# An antibody Fv against protein unc-13 homolog B-like

Target, protein unc-13 homolog B-like (possibly a single domain): MSLLCVRVKKAKLQGPPDKFNAYVTLKVQNVKSTTITVRGDQPCWEQDFMFEISRLDLGLIVEVWNKGLIWDTMLGTAWIPTQKHLPFRGGGPW

Starting Fv, each chain numbered sequentially: VH: QVQLVQSGAEVKKPGASVKLSCKASGYTFTDYFIHWVRQAPGQSLEWLGWILAGTGSIQYSQKFQDRVTITRDTSARTSYMELSSLRSGDTAVYFCARFLLDGEQVFLDYWGKGTLVTVSS VL: DIQMTQSPDSLAVSLGERATINCKSSQSLYHKELKRNILAWYQQKPGQPPKVLIYWASTRASGVPDRFSASGSGTDFTLTISSLQAADVAVYYCHQLYDPPFTFGQGTKVEIK

Predicted structure:
């Protein structure tokens, strides 16, 4: 069993600031965690997450979502490999 | 005066790719989704995916996810749909249609005339 | 995926008579927060794109004649043309916008008997 520590810092989104109310979803193995929603085109979450993992080779799925009235829309996604030396923070174009 | 002007008919061989365009006018492009929908001859409509013009958010039908790419150019007010690895079953009329983000009217209100794509050897 | 099934596949109706088209979804289209069914009906004539008739399962779109009406909730929906006119010869589709992929029924062809 290993601990994966992830800090979700901030993103830069393409578009008008009033169009965004974004959150981040982290998925590893069978576990999902989600940040709060933050308005604007430069959301700053600064949230930390810890996962107990049994498999380092499965990686971390990061999804950036925009909260909508009817549907949430995915703004971006990335897969981040987890290894012995992998940093705990997620990255992406957000 | 809302218009969605689609590119002209295409004839392609199996294994090729096609990239279709949908130019919008007469409205605030960034407030709308552009949906891409196809209709094979004599068959129903099939949703391929959407793009939200303002944010670039995309979603694809899972059936097409590994072959379809939807993009937009906000300065040109144009959406593009590219379908790769074409096969004869991809012969269809391809429509673009708009949908207002978070509007009260939940339907595809304006449609392009469609682009016929024919895939034959 | 939400499967949309229409019945009948085709329908022949005399001018001035009632045409009834049914649509069934594989899961509920009722949006709990909006208190609305996210279901639309479209009309399509040959060589043309679809044109909306009904949205929110029962609300007539602007410019659609009173002879078109619709009802239903959850998984069962109905489109009715109360007095068929020649201009109503078309294929009719139900369409769910509840959850992607946004699926259509297979269509119902309406003809004059």
């Amino acid at each position: 069993m290993s601990l994966l520590c992830v800090r979700v810092k901030k993103a830069k989104l393409q578009g008008p600031p009033d169009k965004f109310n974004a959150y981040v979803t982290l998925k590893v193995q069978n576990v999902k965690s989600t940040t709060i929603t933050v308005r604007g085109d430069q959301p700053c979450w600064e949230q930390d997450f810890m996962f107990e993992i049994s498999r380092l080779d499965l990686g971390l799925i990061v999804e950036v979502w925009n909260k909508g009235l009817i549907w949430d829309t995915m703004l971006g996604t990335a897969w981040i490999p987890t290894q012995k030396h992998l940093p705990f923070r997620g990255g992406g174009p957000w | 005066q809302v218009q969605l002007v689609q590119s002209g008919a295409e004839v392609k061989k199996p294994g090729a790719s096609v990239k279709l365009s949908c130019k919008a006018s007469g409205y605030t492009f960034t407030d709308y989704f552009i949906h891409w929908v196809r209709q094979a001859p004599g068959q129903s409509l099939e949703w391929l995916g959407w793009i939200l013009a303002g944010t670039g958010s995309i979603q694809y039908s899972q059936k097409f996810q590994d072959r379809v790419t939807i993009t937009r150019d906000t300065s040109a007010r144009t959406s593009y749909m590219e379908l790769s690895s074409l096969r004869s079953g991809d012969t269809a009329v391809y429509f673009c249609a708009r949908f207002l983000l978070d509007g009260e009217q939940v339907f595809l209100d304006y449609w392009g005339k469609g682009t016929l794509v024919t895939v034959s050897s | 995926d939400i499967q949309m099934t229409q019945s009948p596949d085709s329908l022949a109706v005399s001018l001035g008579e009632r045409a009834t088209i049914n649509c069934k979804s594989s899961q509920s289209l009722y949006h709990k927060e909006l208190k609305r069914n996210i279901l639309a009906w479209y009309q399509q004539k040959p060589g043309q794109p679809p044109k909306v008739l009904i949205y929110w399962a029962s609300t007539r779109a602007s410019g659609v004649p009173d002879r078109f009406s619709a009802s239903g909730s959850g998984t069962d929906f109905t489109l009715t043309i109360s007095s068929l006119q020649a201009a109503d010869v078309a294929v009719y589709y139900c369409h769910q916008l509840y959850d992607p992929p946004f699926t259509f029924g297979q269509g119902t062809k309406v003809e004059i008997k």

All structures and changes in binding are computational predictions, unconfirmed by measurement.

## Heavy CDR2 and the CDR3 loops

The first candidate changes heavy Ser57 to Ile and heavy Phe99 to Tyr, and is predicted to be a weaker binder. In the starting design, Ser57 hydrogen-bonds to the backbone of target Met74, and Phe99 lies against target Trp71. Ile cannot make that side-chain bond, but no reliable pose emerges to show which replacement matters.

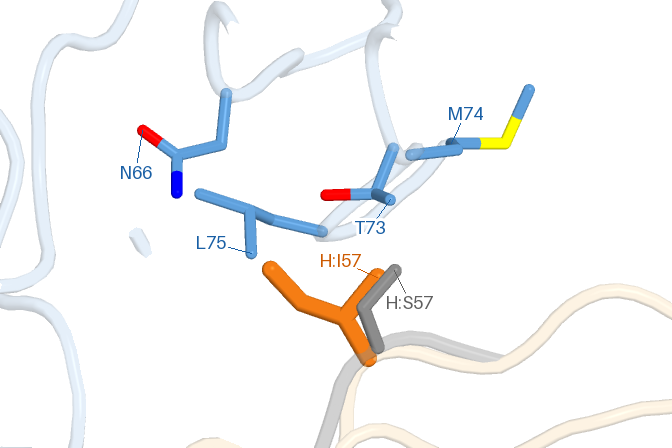
Heavy Ser57 to Ile overlaid on the earlier pose near target Asn66, Thr73, Met74 and Leu75, with the old side chain gray, the new one orange and the target blue. Throughout, dashed lines are the polar contacts of just the one model drawn; the discussion ignores those that don't recur across predictions.

Heavy Ser57 to Asn with heavy Asp102 to Thr is predicted to be deleterious. Asn can donate a hydrogen bond, but its longer reach may not suit the Met74 backbone. Asp102 only grazes target Gly68 and Leu69, and the new contacts are uncertain.

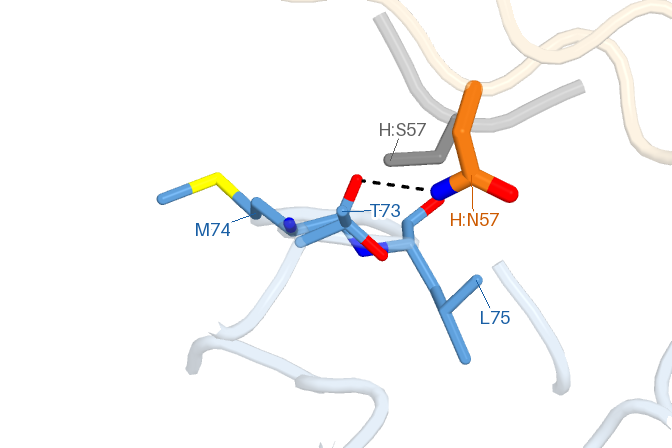
Heavy Ser57 to Asn beside target Thr73, Met74 and Leu75.

With heavy Gly54 to Leu and light Asp99 to Ser, the modelled interface improves. Gly54 merely brushes target Gln14, Gly15 and Pro16, whereas Leu rests against target Lys19, plausibly on its hydrocarbon stem. Heavy Trp50 loses contact with target Thr73. Neither residue at light 99 steadily touches the target, so Leu is the more visible explanation, though it is not tested alone. This pair becomes the running best.

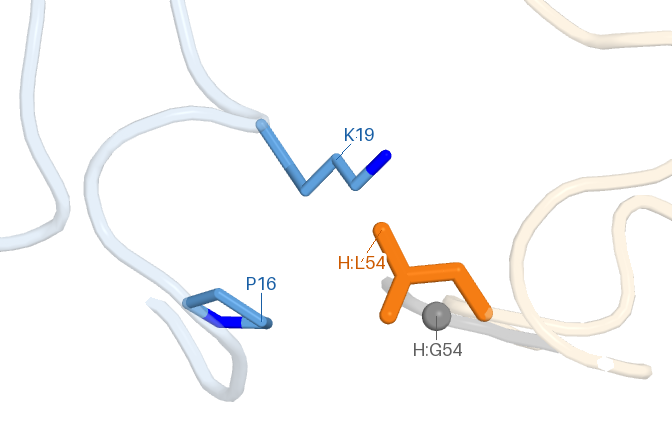
Heavy Gly54 to Leu near target Pro16 and Lys19.

## Around target Trp71

Light Phe102 to Gln, on its own, is predicted to be beneficial. Both side chains pack against target Trp71, and heavy His35 now joins in, while contacts from heavy Asp102 to target Leu69 and light Leu34 to target Ile70 disappear. The slimmer, flexible Gln may let the indole ring settle differently between the chains. The replacement is carried forward.

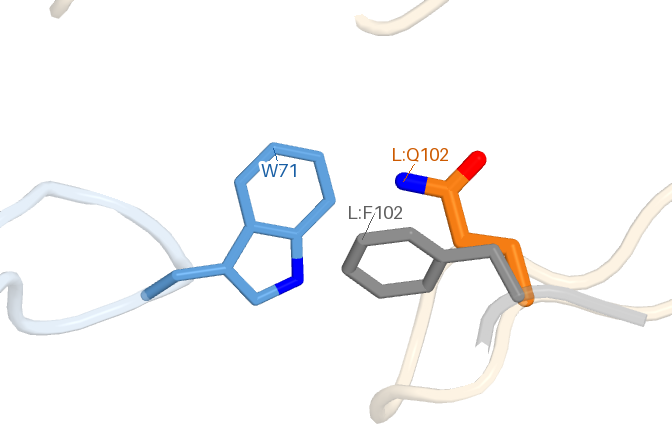
Light Phe102 to Gln next to target Trp71.

Changing heavy Phe33 to Ser and light Leu34 to Ile yields what is expected to be a much weaker binder. Phe33 covers target Trp71 and Thr73, and Leu34 meets target Leu69. Ser offers little of the ring's surface, and Ile branches closer to the backbone. Either could matter, as the complex cannot be modelled confidently.

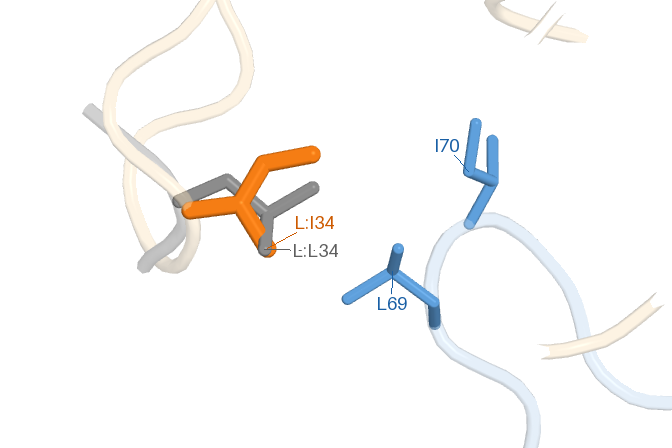
Light Leu34 to Ile near target Leu69 and Ile70.

Heavy Trp50 to Lys plus heavy Ser57 to Leu is predicted to be very harmful. In the running best, Trp50 again touches target Thr73. The pair swaps that broad ring for a flexible, charged chain and removes the hydroxyl facing target Met74, with no dependable pose resulting.

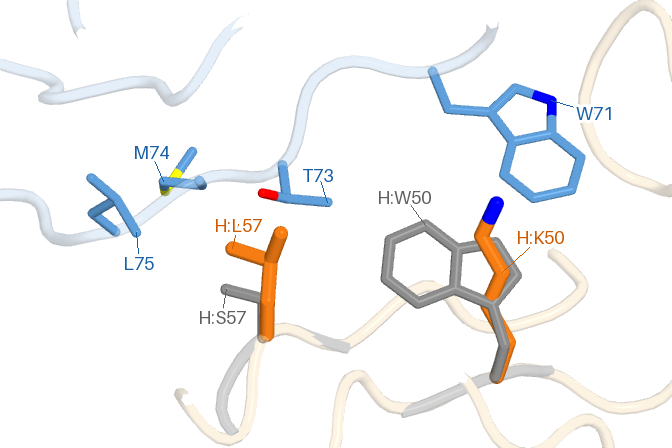
Heavy Ser57 to Leu and Trp50 to Lys overlaid on the earlier pose, with target Trp71, Thr73, Met74 and Leu75.

The next candidate combines heavy Ser57 to Val, light Leu97 to Ala and light Pro100 to Val, and the modelled interface deteriorates sharply. Leu97 holds target Trp71 through packing and a backbone hydrogen bond, while Pro100 scarcely reaches it. The placement is uncertain, but Val57 lacks a hydroxyl, Ala offers less surface, and losing proline may loosen light CDR3.

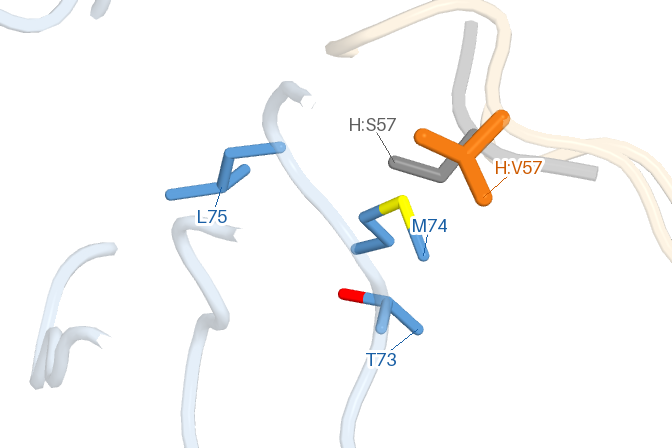
Heavy Ser57 to Val beside target Thr73, Met74 and Leu75.

Together, heavy Leu54 to Trp, heavy Phe99 to Ile and light Gln102 to Trp are predicted to be strongly deleterious. Trp54 reaches target Phe20 as well as Lys19, and both other positions still touch target Trp71. Heavy Asp102 gains contact with target Leu69 and heavy Val106 with Trp71, while heavy His35 loses Trp71. These contacts do not explain the decline, although a large ring at light 102 may undo the benefit of Gln.

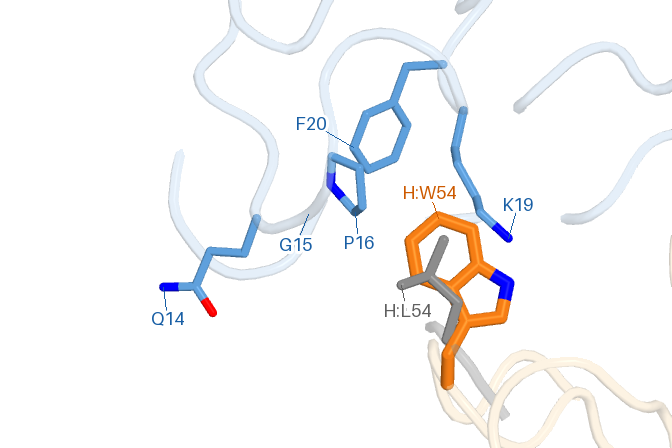
Heavy Leu54 to Trp near target Gln14, Gly15, Pro16, Lys19 and Phe20.

## The target's Leu69 to Leu75 stretch

Heavy Thr55 to Asp with light Leu97 to Gly is expected to give a far weaker binder. Thr55 sits against target Leu75, a nonpolar neighbour for a carboxylate. Gly keeps the backbone that bonds to target Trp71 but has no side chain to pack there. No clear pose distinguishes these effects.

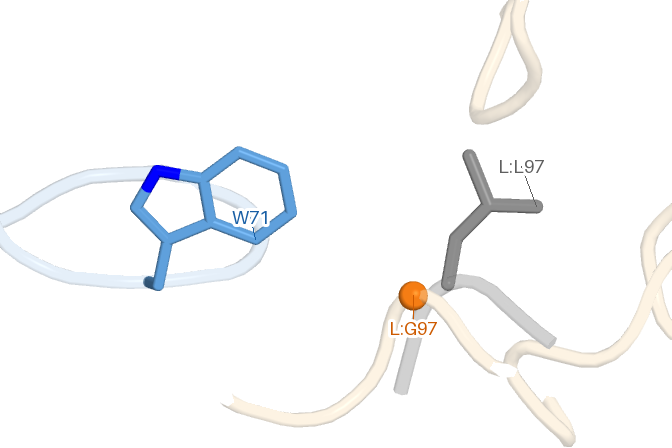
Light Leu97 to Gly beside target Trp71.

For heavy Phe33 to Ala and heavy Asp102 to Phe, the prediction is strongly deleterious. Ala removes the ring lying on target Trp71 and Thr73, while Phe adds bulk where Asp skims target Gly68 and Leu69. The binding mode is unresolved, but both candidates that shrink Phe33 fare badly, suggesting that its ring matters.

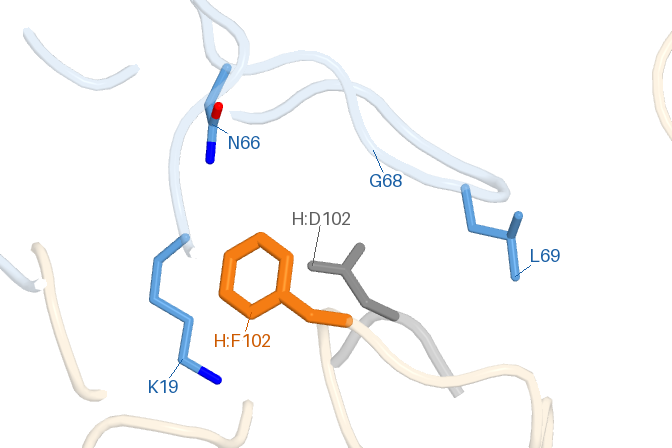
Heavy Asp102 to Phe near target Lys19, Asn66, Gly68 and Leu69.

The modelled interface deteriorates greatly with heavy Thr55 to Asp, Ser57 to Phe and Gly103 to Ala. The first two place a charge by target Leu75 and a bulky ring where Ser bonds to target Met74. Gly103 hardly touches target Leu69, though it may lend its loop flexibility. The new contacts cannot be assigned reliably.

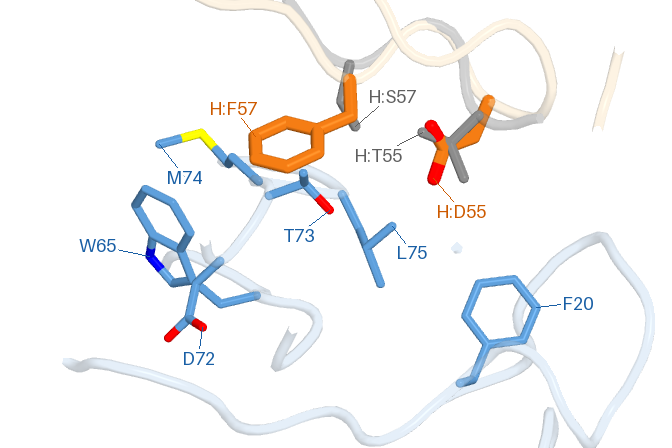
Heavy Ser57 to Phe and Thr55 to Asp overlaid on the earlier pose, with target Phe20, Trp65, Asp72, Thr73, Met74 and Leu75.

Heavy Thr55 to Asp by itself is predicted to be very harmful. No trustworthy pose remains, but Asp loses the methyl group of Thr and would probably pay to shed water beside target Leu75. This replacement could account for both earlier declines that include it, so those say little about their other replacements.

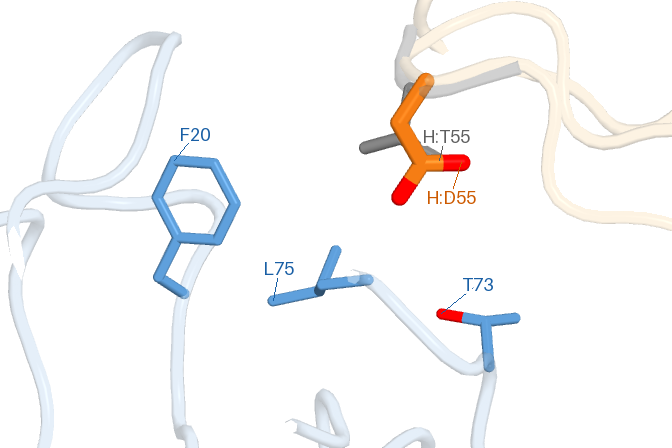
Heavy Thr55 to Asp near target Phe20, Thr73 and Leu75.

## Target Lys19, Ile70 and Trp71

A candidate carrying heavy Leu54 to Lys, heavy Val106 to Pro and light Ile38 to Asp is expected to bind far more weakly. Leu54 rests on target Lys19, which Lys could repel. Val106 packs against target Ile70 and Ile38 just reaches it, so Pro may distort that contact and Asp brings charge near it. Without a credible pose, these remain inferences.

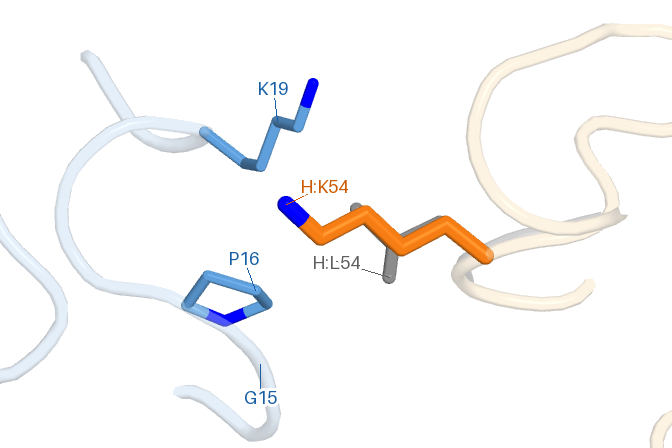
Heavy Leu54 to Lys overlaid on the earlier pose near target Gly15, Pro16 and Lys19.

Heavy Leu54 to Arg, Ser57 to Val and Phe99 to Trp are jointly predicted to be highly deleterious. Arg again puts positive charge by target Lys19, Val gives up the bond to target Met74, and Trp may crowd target Trp71. The modelling settles on no firm arrangement.

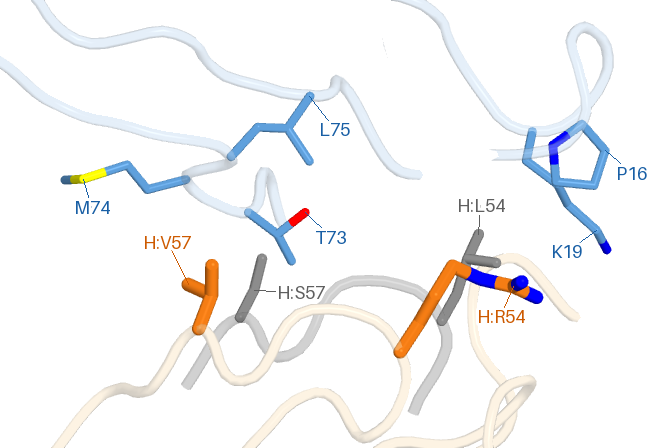
Heavy Ser57 to Val and Leu54 to Arg, with target Pro16, Lys19, Thr73, Met74 and Leu75.

Combining heavy Phe99 to Asn, heavy Gln105 to Glu and light Tyr98 to Leu is predicted to be helpful. Asn99 keeps the contact with target Trp71, and heavy 105 has no steady partner before or after. Light Leu98 makes a backbone hydrogen bond to Trp71, which Tyr98 only grazes in the running best. Heavy Val106 gains Trp71, heavy Asp102 gains target Leu69, and light His31 bonds to the Leu69 backbone, while light Leu97 and Gln102 stop packing on Trp71. Smaller side chains may let this target loop reseat, though no single replacement can be credited. All three are kept.

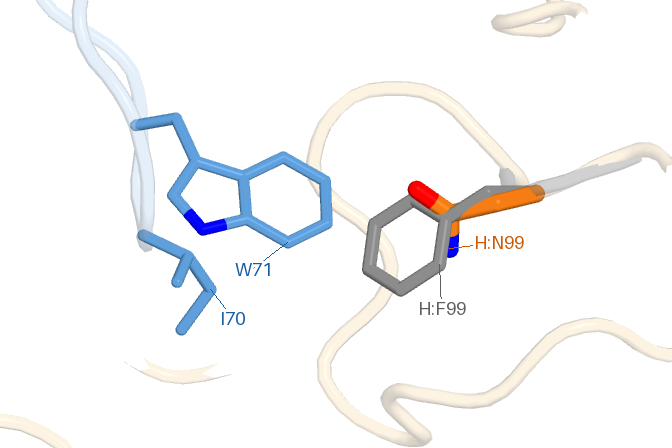
Heavy Phe99 to Asn near target Ile70 and Trp71.

## The whole interface

The best design overall carries heavy Leu54, Asn99 and Glu105 with light Leu98, Ser99 and Gln102. It is expected to be a much stronger binder than the start, with moderate confidence in the modelled interface.

Final Fv: VH: QVQLVQSGAEVKKPGASVKLSCKASGYTFTDYFIHWVRQAPGQSLEWLGWILALTGSIQYSQKFQDRVTITRDTSARTSYMELSSLRSGDTAVYFCARNLLDGEEVFLDYWGKGTLVTVSS VL: DIQMTQSPDSLAVSLGERATINCKSSQSLYHKELKRNILAWYQQKPGQPPKVLIYWASTRASGVPDRFSASGSGTDFTLTISSLQAADVAVYYCHQLLSPPQTFGQGTKVEIK

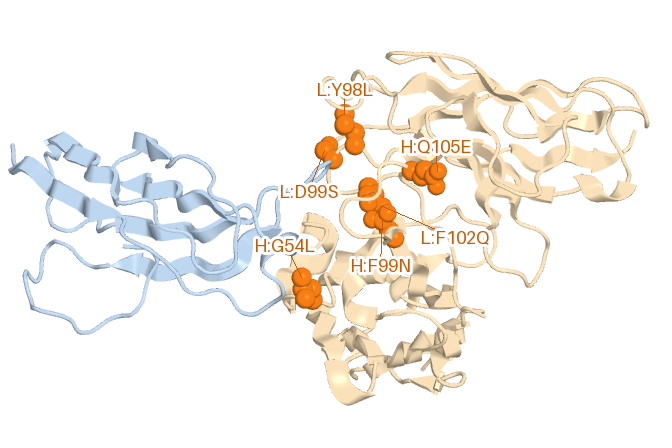
The final complex, with the target pale blue, the binder pale orange and side chains differing from the start as orange spheres.

The predictions favor an interface centred on target Trp71, with aromatic heavy Phe33 and Trp50, backbone hydrogen bonds from light Leu97 and Leu98, and modest polar side chains at heavy 99 and light 102. Target Leu69 and Ile70 take nonpolar contacts from light Leu34 and heavy Val106, while light His31 and heavy Asp102 bond to the Leu69 backbone. Target Lys19 suits a salt bridge from heavy Asp31 with Leu54 alongside. Small, neutral heavy Thr55 fits against target Phe20 and Leu75, and heavy Ser57 supplies a hydroxyl for the Met74 backbone.

The clearest thing to avoid is Asp at heavy 55. On evidence from combined replacements only, the predictions also discourage replacing heavy Ser57, shrinking heavy Phe33, adding positive charge at heavy 54 and placing bulkier rings around target Trp71.